# Mutating an antibody Fv against a Shewanella YchJ family protein

The target was a YchJ family protein from Shewanella: MMNPNIDPTRPCPCCSLKTYNDCCQPLHLGVKALNPEQLMRSRFSAFYLGLFAYLIDTHHKNYLFDLTQQTLSDGPQPHWLTLDVISSNVIGDQGTVTFQAWFRDNKSNALDAIHEYSNFIKENGRWYYTDGVQKDPVYPKRNALCVCGSSKKFKQCCL

The starting binder was an antibody Fv: VH: QVQLVQSGAEVKKPGSSVKVSCKASGGTFSTYAISWVRQAPGQGLEWMGRIFPLDGTTNYAQKFQGRVTITADKSTSTAYMELSSLRSEDTAVYYCARLEHDIRSLLGLKQYWGQGTLVTVSS VL: DIQMTQSPSSVSASVGDRVTITCRASQGIDIALAWYQQTPGKAPKLLIYAASSLYSGVPSRFSGSGSGTDFTLTISSLQPEDFATYYCQQYYSTERTFGPGTKVDIK

The two are predicted to dock like this:
Amino acid sequence: MMNPNIDPTRPCPCCSLKTYNDCCQPLHLGVKALNPEQLMRSRFSAFYLGLFAYLIDTHHKNYLFDLTQQTLSDGPQPHWLTLDVISSNVIGDQGTVTFQAWFRDNKSNALDAIHEYSNFIKENGRWYYTDGVQKDPVYPKRNALCVCGSSKKFKQCCL
Amino acid sequence: QVQLVQSGAEVKKPGSSVKVSCKASGGTFSTYAISWVRQAPGQGLEWMGRIFPLDGTTNYAQKFQGRVTITADKSTSTAYMELSSLRSEDTAVYYCARLEHDIRSLLGLKQYWGQGTLVTVSS
Amino acid sequence: DIQMTQSPSSVSASVGDRVTITCRASQGIDIALAWYQQTPGKAPKLLIYAASSLYSGVPSRFSGSGSGTDFTLTISSLQPEDFATYYCQQYYSTERTFGPGTKVDIK
Repeated sequence: MMNPNIDPTRPCPCCSLKTYNDCCQPLHLGVKALNPEQLMRSRFSAFYLGLFAYLIDTHHKNYLFDLTQQTLSDGPQPHWLTLDVISSNVIGDQGTVTFQAWFRDNKSNALDAIHEYSNFIKENGRWYYTDGVQKDPVYPKRNALCVCGSSKKFKQCCL
Repeated sequence: QVQLVQSGAEVKKPGSSVKVSCKASGGTFSTYAISWVRQAPGQGLEWMGRIFPLDGTTNYAQKFQGRVTITADKSTSTAYMELSSLRSEDTAVYYCARLEHDIRSLLGLKQYWGQGTLVTVSS
Repeated sequence: DIQMTQSPSSVSASVGDRVTITCRASQGIDIALAWYQQTPGKAPKLLIYAASSLYSGVPSRFSGSGSGTDFTLTISSLQPEDFATYYCQQYYSTERTFGPGTKVDIK
């Protein structure tokens, strides 16, 4: 279900360098993801924008268990920053994406990342997220660009 | 880490009721369902029901419908299972369990179980 | 409700043996099947979900297969810590149901 206040010409939250309407918005409106990376990017954008129905609809039913749209909407809401897609692979109807999704904790304001090796399956022509393996965050070096999207060095911004 | 800590063992007479508690710590109590599973001595596992603490929605196994009541108290982060009209065959270890999706992992799966509560029903 | 059966009810095996346990559902459940391991006096532990997916931290000697009504848990090389009772559970329906269990004993 789409939030009518979302500016379609904004930079896409998934950090693809495209506008929302040229990147993730079509997927949020029902266009099928072409591959696991595109699905993963659209799911991060859905987390960022609070599109929880989309997250449930693109999570494989046999991996949902007791998760509901209301569970997501009433749960903790991190302050999302940027997405870094590290790698992806597709073999037949199975796929993987490794990424770091940067955020600030909503209580402590600490910088952290979801670093995940995520699994995807294609079923009836549609890609679904299934599950993933967590990894420790890999923080940028002091002189690298900050992960907040400011274009400042990490040491001068979020360090 | 999430921990589920249950109330202590109980001895009950037939026809009475028992209320077992399951206190959750180290996570977001209201976000995920809490399920109840029992195991009679030397027997298999038996799913009894679940509660979604957020809105109080419950689902019960048909076998226990009408005798079991599962509740949750968000202010104390505690779920309860009450079984009424106890019989000797209700002697069992009662477990609470939770499957969580960690939002930080973009929904990676985590499982937690309580330590179990022995309920003995004897005259 | 959906009834689950398991075979065998028990098996005696030696360390290093391959052990196969089967589970059957009374109706089609797609891949909505989990396997649990339980040692005496302890709560069950999730091993496998979605018929074949290993839960985090579960050794690769455990594998699951099947869909529809017939499912299999395999332990490729039995270890001392694997002597336990194994339960399948369907979660296709809201009312979850467990199989009766298969006890794996050391020979």

All structures and mutation effects described here came from computation, and none was measured in the laboratory. Antibody residues carry the prefix HC (heavy chain) or LC (light chain) and are numbered sequentially along each chain, not by an antibody scheme. Residues without a prefix belong to the target.

## The site

In the starting model, HC L106 and HC L107 of CDR-H3 reached into a largely aromatic patch that included F47, W80, F99 and Y129. Both chains also gripped a target loop: HC L99, HC L109, LC Y49 and LC Y91 surrounded F65, while HC R50 and LC R96 formed salt bridges with D66. Each mutant was built on the best design so far and compared with it.

## HC L109→I

HC L109→I, in CDR-H3, ranked far worse and was discarded. The leucine had rested against F65, whereas the mutant could not be placed reliably on the target. Isoleucine is similarly hydrophobic but branches closer to the backbone, so the difficulty may have been one of shape.

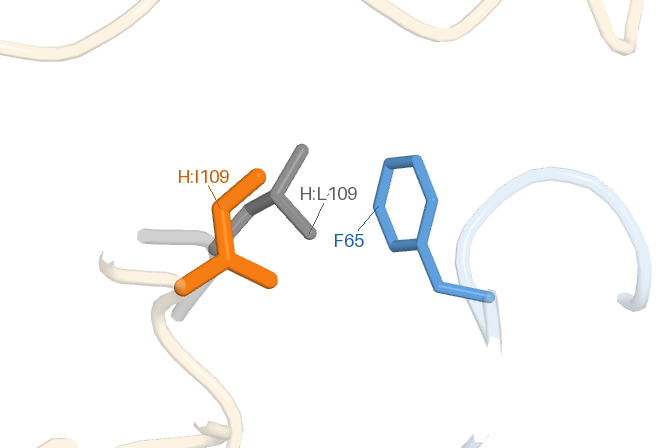
HC L109→I beside F65, with the old side chain in gray, the new one in orange and the target in blue. Only one of the repeated predictions is pictured each time, with dashes for its possible hydrogen bonds; the discussion ignores those that don't recur across predictions.

## HC G108→T

The calculation favored HC G108→T in CDR-H3, and the mutation was carried forward. Glycine had made no consistent contact, while threonine lay against G132. Because a target glycine leaves its backbone exposed, a small side chain opposite it plausibly filled unused space.

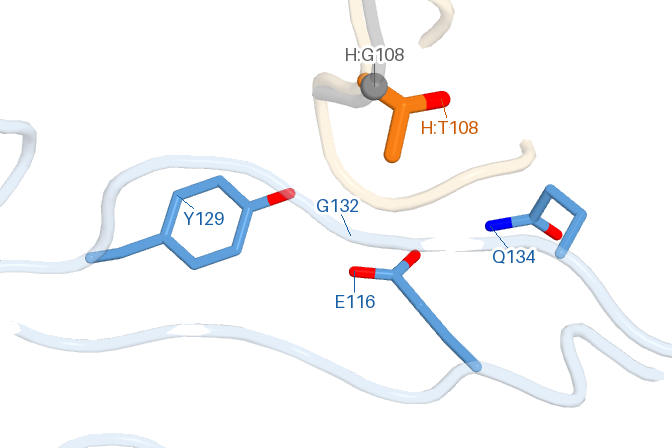
HC G108→T with E116, Y129, G132 and Q134.

## HC R50→Y, HC L107→I and LC S53→A

Combining HC R50→Y in CDR-H2, HC L107→I in CDR-H3 and LC S53→A in CDR-L2 was expected to hurt badly, and none was kept. Beforehand, the arginine had paired with D66, the leucine had touched F47, H59, L67 and L72, and the serine had hydrogen-bonded to Y63. No dependable binding arrangement emerged for the mutant. Losing a charge, reshaping a hydrophobic side chain or removing a hydroxyl could each have contributed.

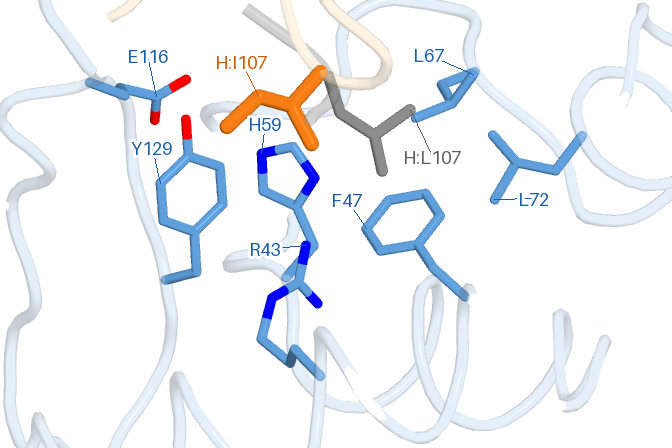
HC L107→I among target residues including F47, H59, L67 and L72.

## HC F29→Y

With HC F29→Y in CDR-H1, the mutant ranked better and became the best design so far. Neither ring touched the target consistently, so direct contacts did not explain the gain. Elsewhere, HC H101 met F65, HC I103 met P78, and HC R104 gained a salt bridge with D112, suggesting an indirect effect on how CDR-H3 sat.

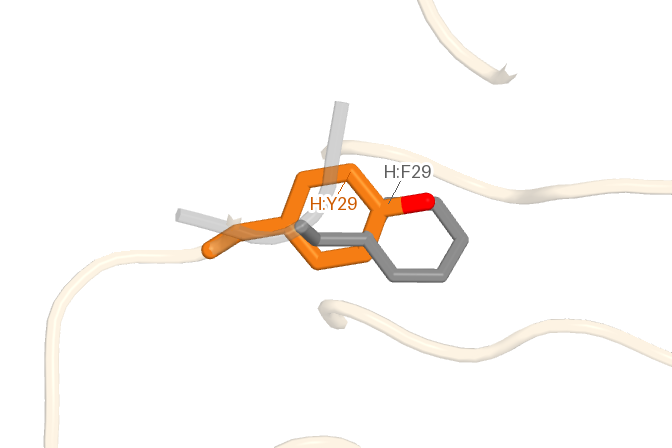
HC F29→Y, with no target residue near enough to be drawn.

## HC A33→F

HC A33→F, in CDR-H1, was strongly disfavored by the calculation, so alanine stayed. Both side chains touched D66, but in the mutant HC F52 lost its own contact with D66 and HC R104 lost its bridge to D112. The bulky ring probably crowded a spot suited to a methyl group.

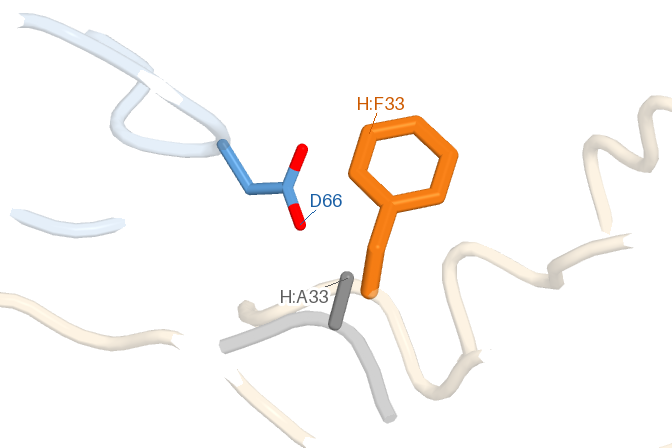
HC A33→F next to D66.

## HC T31→I

HC T31→I in CDR-H1 left the ranking essentially unchanged and was not adopted. Threonine had only grazed T71 and D74, and isoleucine made fuller contact with both. However, HC I103 came away from P78, which may have offset that local gain.

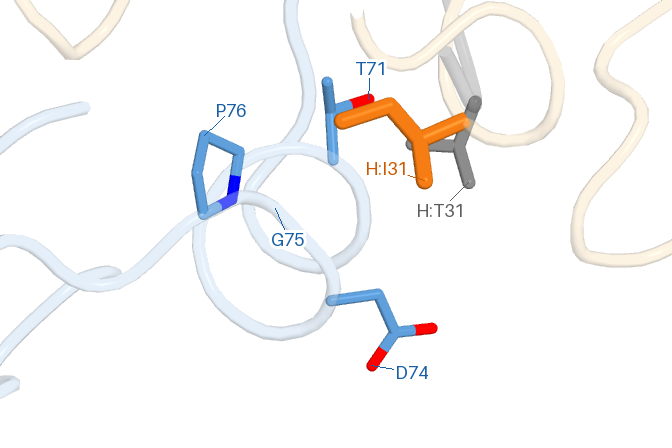
HC T31→I with T71, D74, G75 and P76.

## HC R104→V

The CDR-H3 mutation HC R104→V ranked much worse, and arginine was retained. It had lain against F103 and formed salt bridges with D105 and D112, whereas the valine mutant's position on the target was uncertain. A short, neutral side chain presumably lacked the reach and charge for this acidic patch.

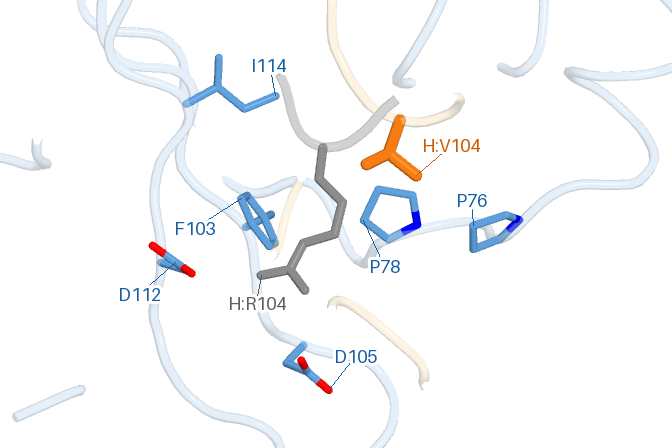
HC R104→V with target residues including F103, D105 and D112.

## HC T31→L

HC T31→L in CDR-H1 was expected neither to help nor to hurt, so threonine remained. In place of glancing contacts with T71 and D74, leucine leaned on D74 and G75 and hydrogen-bonded to T71 through its own backbone. Meanwhile, the bridge from HC R104 to D112 disappeared. As with isoleucine, more local contact brought no net benefit.

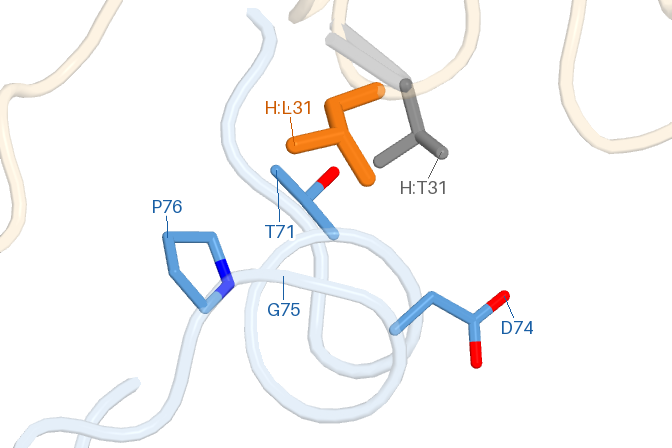
HC T31→L with T71, D74, G75 and P76.

## HC F52→L, HC L106→F and LC Y91→H

Together, HC F52→L in CDR-H2, HC L106→F in CDR-H3 and LC Y91→H in CDR-L3 were favored by the calculation, and all were carried forward. HC F106 kept the leucine's contacts with F47, F99 and I114, gave up W80 and reached M40 and F44, while its backbone hydrogen-bonded to Y129.

The other positions lost contact. HC L52 only brushed D66, where the phenylalanine had rested, and LC H91 stayed on F65 but lost the tyrosine's packing and hydrogen bond with N62. HC R104 also let go of D112. Better filling of the aromatic patch was a plausible explanation, but no mutation was tested alone, so the credit belonged to the set.

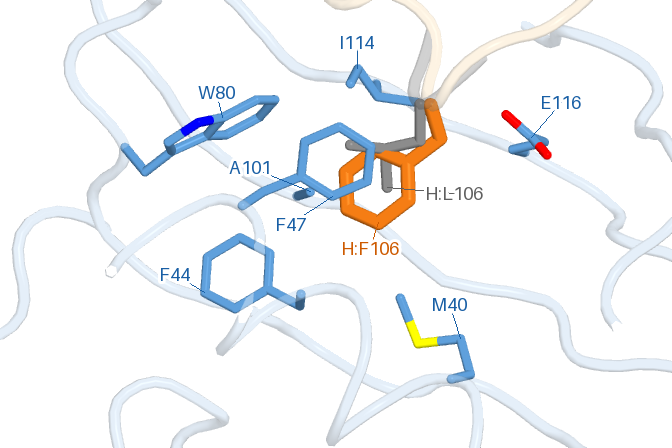
HC L106→F among target residues including M40, F44, F47, W80 and I114.

## HC H101→Y

The CDR-H3 mutant HC H101→Y ranked about level with the best design so far and was set aside. Both rings touched L64, F65 and L67, although the hydrogen bond to the target backbone moved from Y63 to L64. HC Y29 gained hydrogen bonds to D105 and the N106 backbone. In exchange, HC Y32 left T71, HC L54 left Q70, and HC R104 lost its bridge to D105. These changes apparently balanced out.

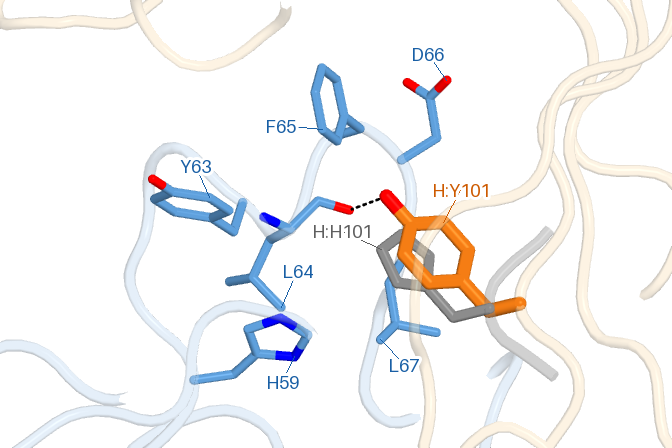
HC H101→Y with target residues including Y63, L64, F65 and L67.

## HC A33→F in the presence of HC L52

Tried again on the updated design, HC A33→F in CDR-H1 ranked far worse and was dropped. Contact with D66 persisted, and HC T31 even gained contacts with T71 and D74, so the contacts did not account for the penalty. The same result in both backgrounds suggested that the position had little room for a ring.

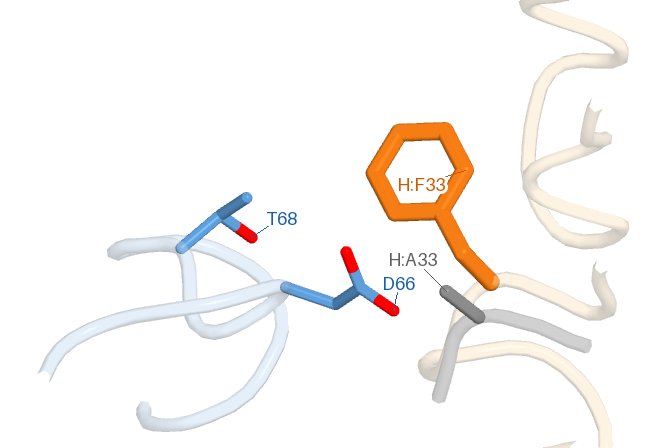
HC A33→F with D66 and T68.

## HC I103→Y

HC I103→Y, in CDR-H3, was expected to hurt and was not kept. Isoleucine had spanned F47 and P78, while tyrosine lay on P76 and P78. HC R104 regained D112 and HC L107 regained L67, but these did not compensate. The longer, more polar side chain may have fitted poorly beside F47.

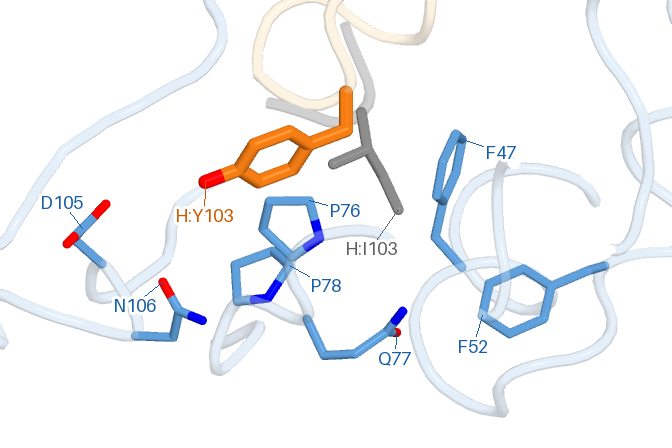
HC I103→Y with target residues including F47, P76 and P78.

## HC S105→A

The calculation favored HC S105→A in CDR-H3, making this mutant the best design so far. Alanine touched Q134 as serine had, so that contact did not need the hydroxyl. Farther away, HC Y29 settled onto Q77 and P78 and hydrogen-bonded to D105. HC Y32 left T71, HC L54 left Q70, and HC H101 lost its hydrogen bond to the Y63 backbone. The benefit may therefore have come from a resettling of the loops.

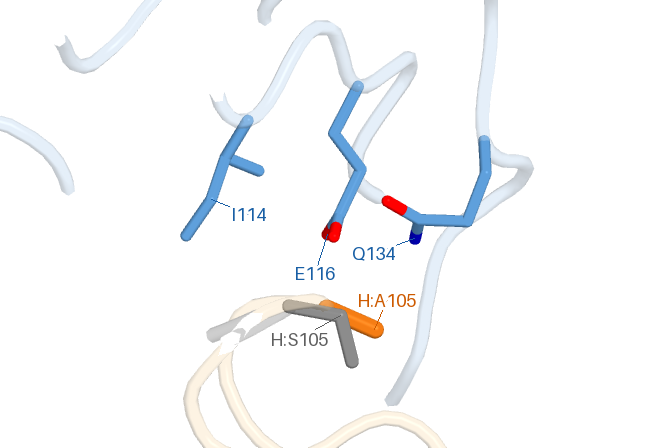
HC S105→A with I114, E116 and Q134.

## HC Y29→L, HC L99→F and HC F106→Y

HC Y29→L in CDR-H1, combined with HC L99→F and HC F106→Y in CDR-H3, was heavily disfavored, and the set was rejected. HC L29 lost the tyrosine's hold on P76, Q77, P78, D105 and N106, and HC F99 lost the leucine's contact with F65. HC Y106 stayed against F47, F99 and Y129 and hydrogen-bonded to R43, but traded M40 and F44 for I114 and E116. Among other shifts, HC L52 left D66 and T71, while HC Y32 returned to T71. The lost contacts probably outweighed the new ones, though no single mutation could be blamed.

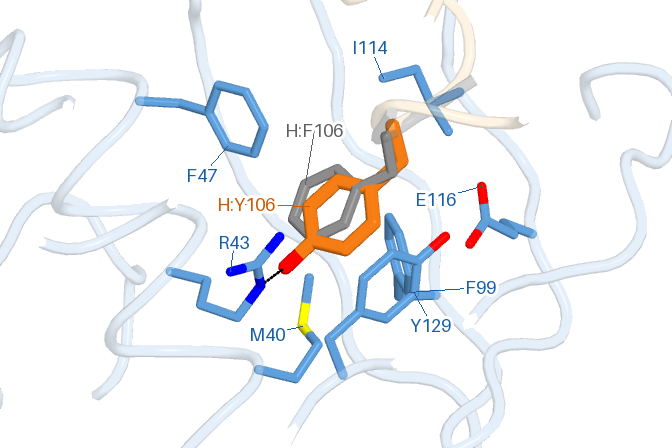
HC F106→Y with target residues including M40, R43, F47, E116 and Y129.

## The resulting design

The overall best design carried HC F29→Y, HC F52→L, HC S105→A, HC L106→F, HC G108→T and LC Y91→H. It ranked far better than the starting antibody, and its interface was predicted with confidence.

Its sequence was: VH: QVQLVQSGAEVKKPGSSVKVSCKASGGTYSTYAISWVRQAPGQGLEWMGRILPLDGTTNYAQKFQGRVTITADKSTSTAYMELSSLRSEDTAVYYCARLEHDIRAFLTLKQYWGQGTLVTVSS VL: DIQMTQSPSSVSASVGDRVTITCRASQGIDIALAWYQQTPGKAPKLLIYAASSLYSGVPSRFSGSGSGTDFTLTISSLQPEDFATYYCQQHYSTERTFGPGTKVDIK

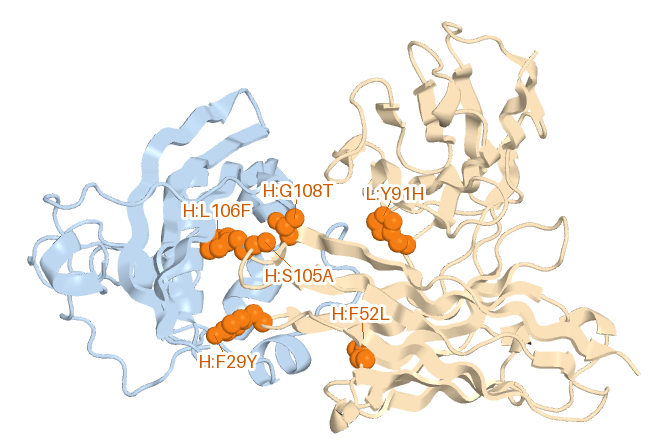
The whole final complex, with the target in pale blue, the binder in pale orange and the side chains that differ from the start as orange spheres.

## What this target wants from a binder

The predictions favored a hydrophobic CDR-H3, with HC I103, HC F106 and HC L107 around F47, and HC L99 and HC L109 against F65. Small side chains, HC A105 and HC T108, suited the surface at Q134 and G132, with the threonine ultimately hydrogen-bonding to Y129 and the G132 backbone.

Around this core, the favored design kept positive charge near acidic residues: HC R50 and LC R96 at D66, and HC R104, whose salt bridges came and went and which ended up resting only on F103. HC Y29 supplied both a ring for P76 to P78 and hydrogen bonds to D105 and N106.

The calculations argued against phenylalanine in place of HC A33, tyrosine for HC I103, valine for HC R104 and even the conservative isoleucine for HC L109. Larger side chains at HC T31 or HC H101 offered no predicted advantage. Preferences drawn from combined mutants, including that for HC F106, remained less certain than those from single mutations.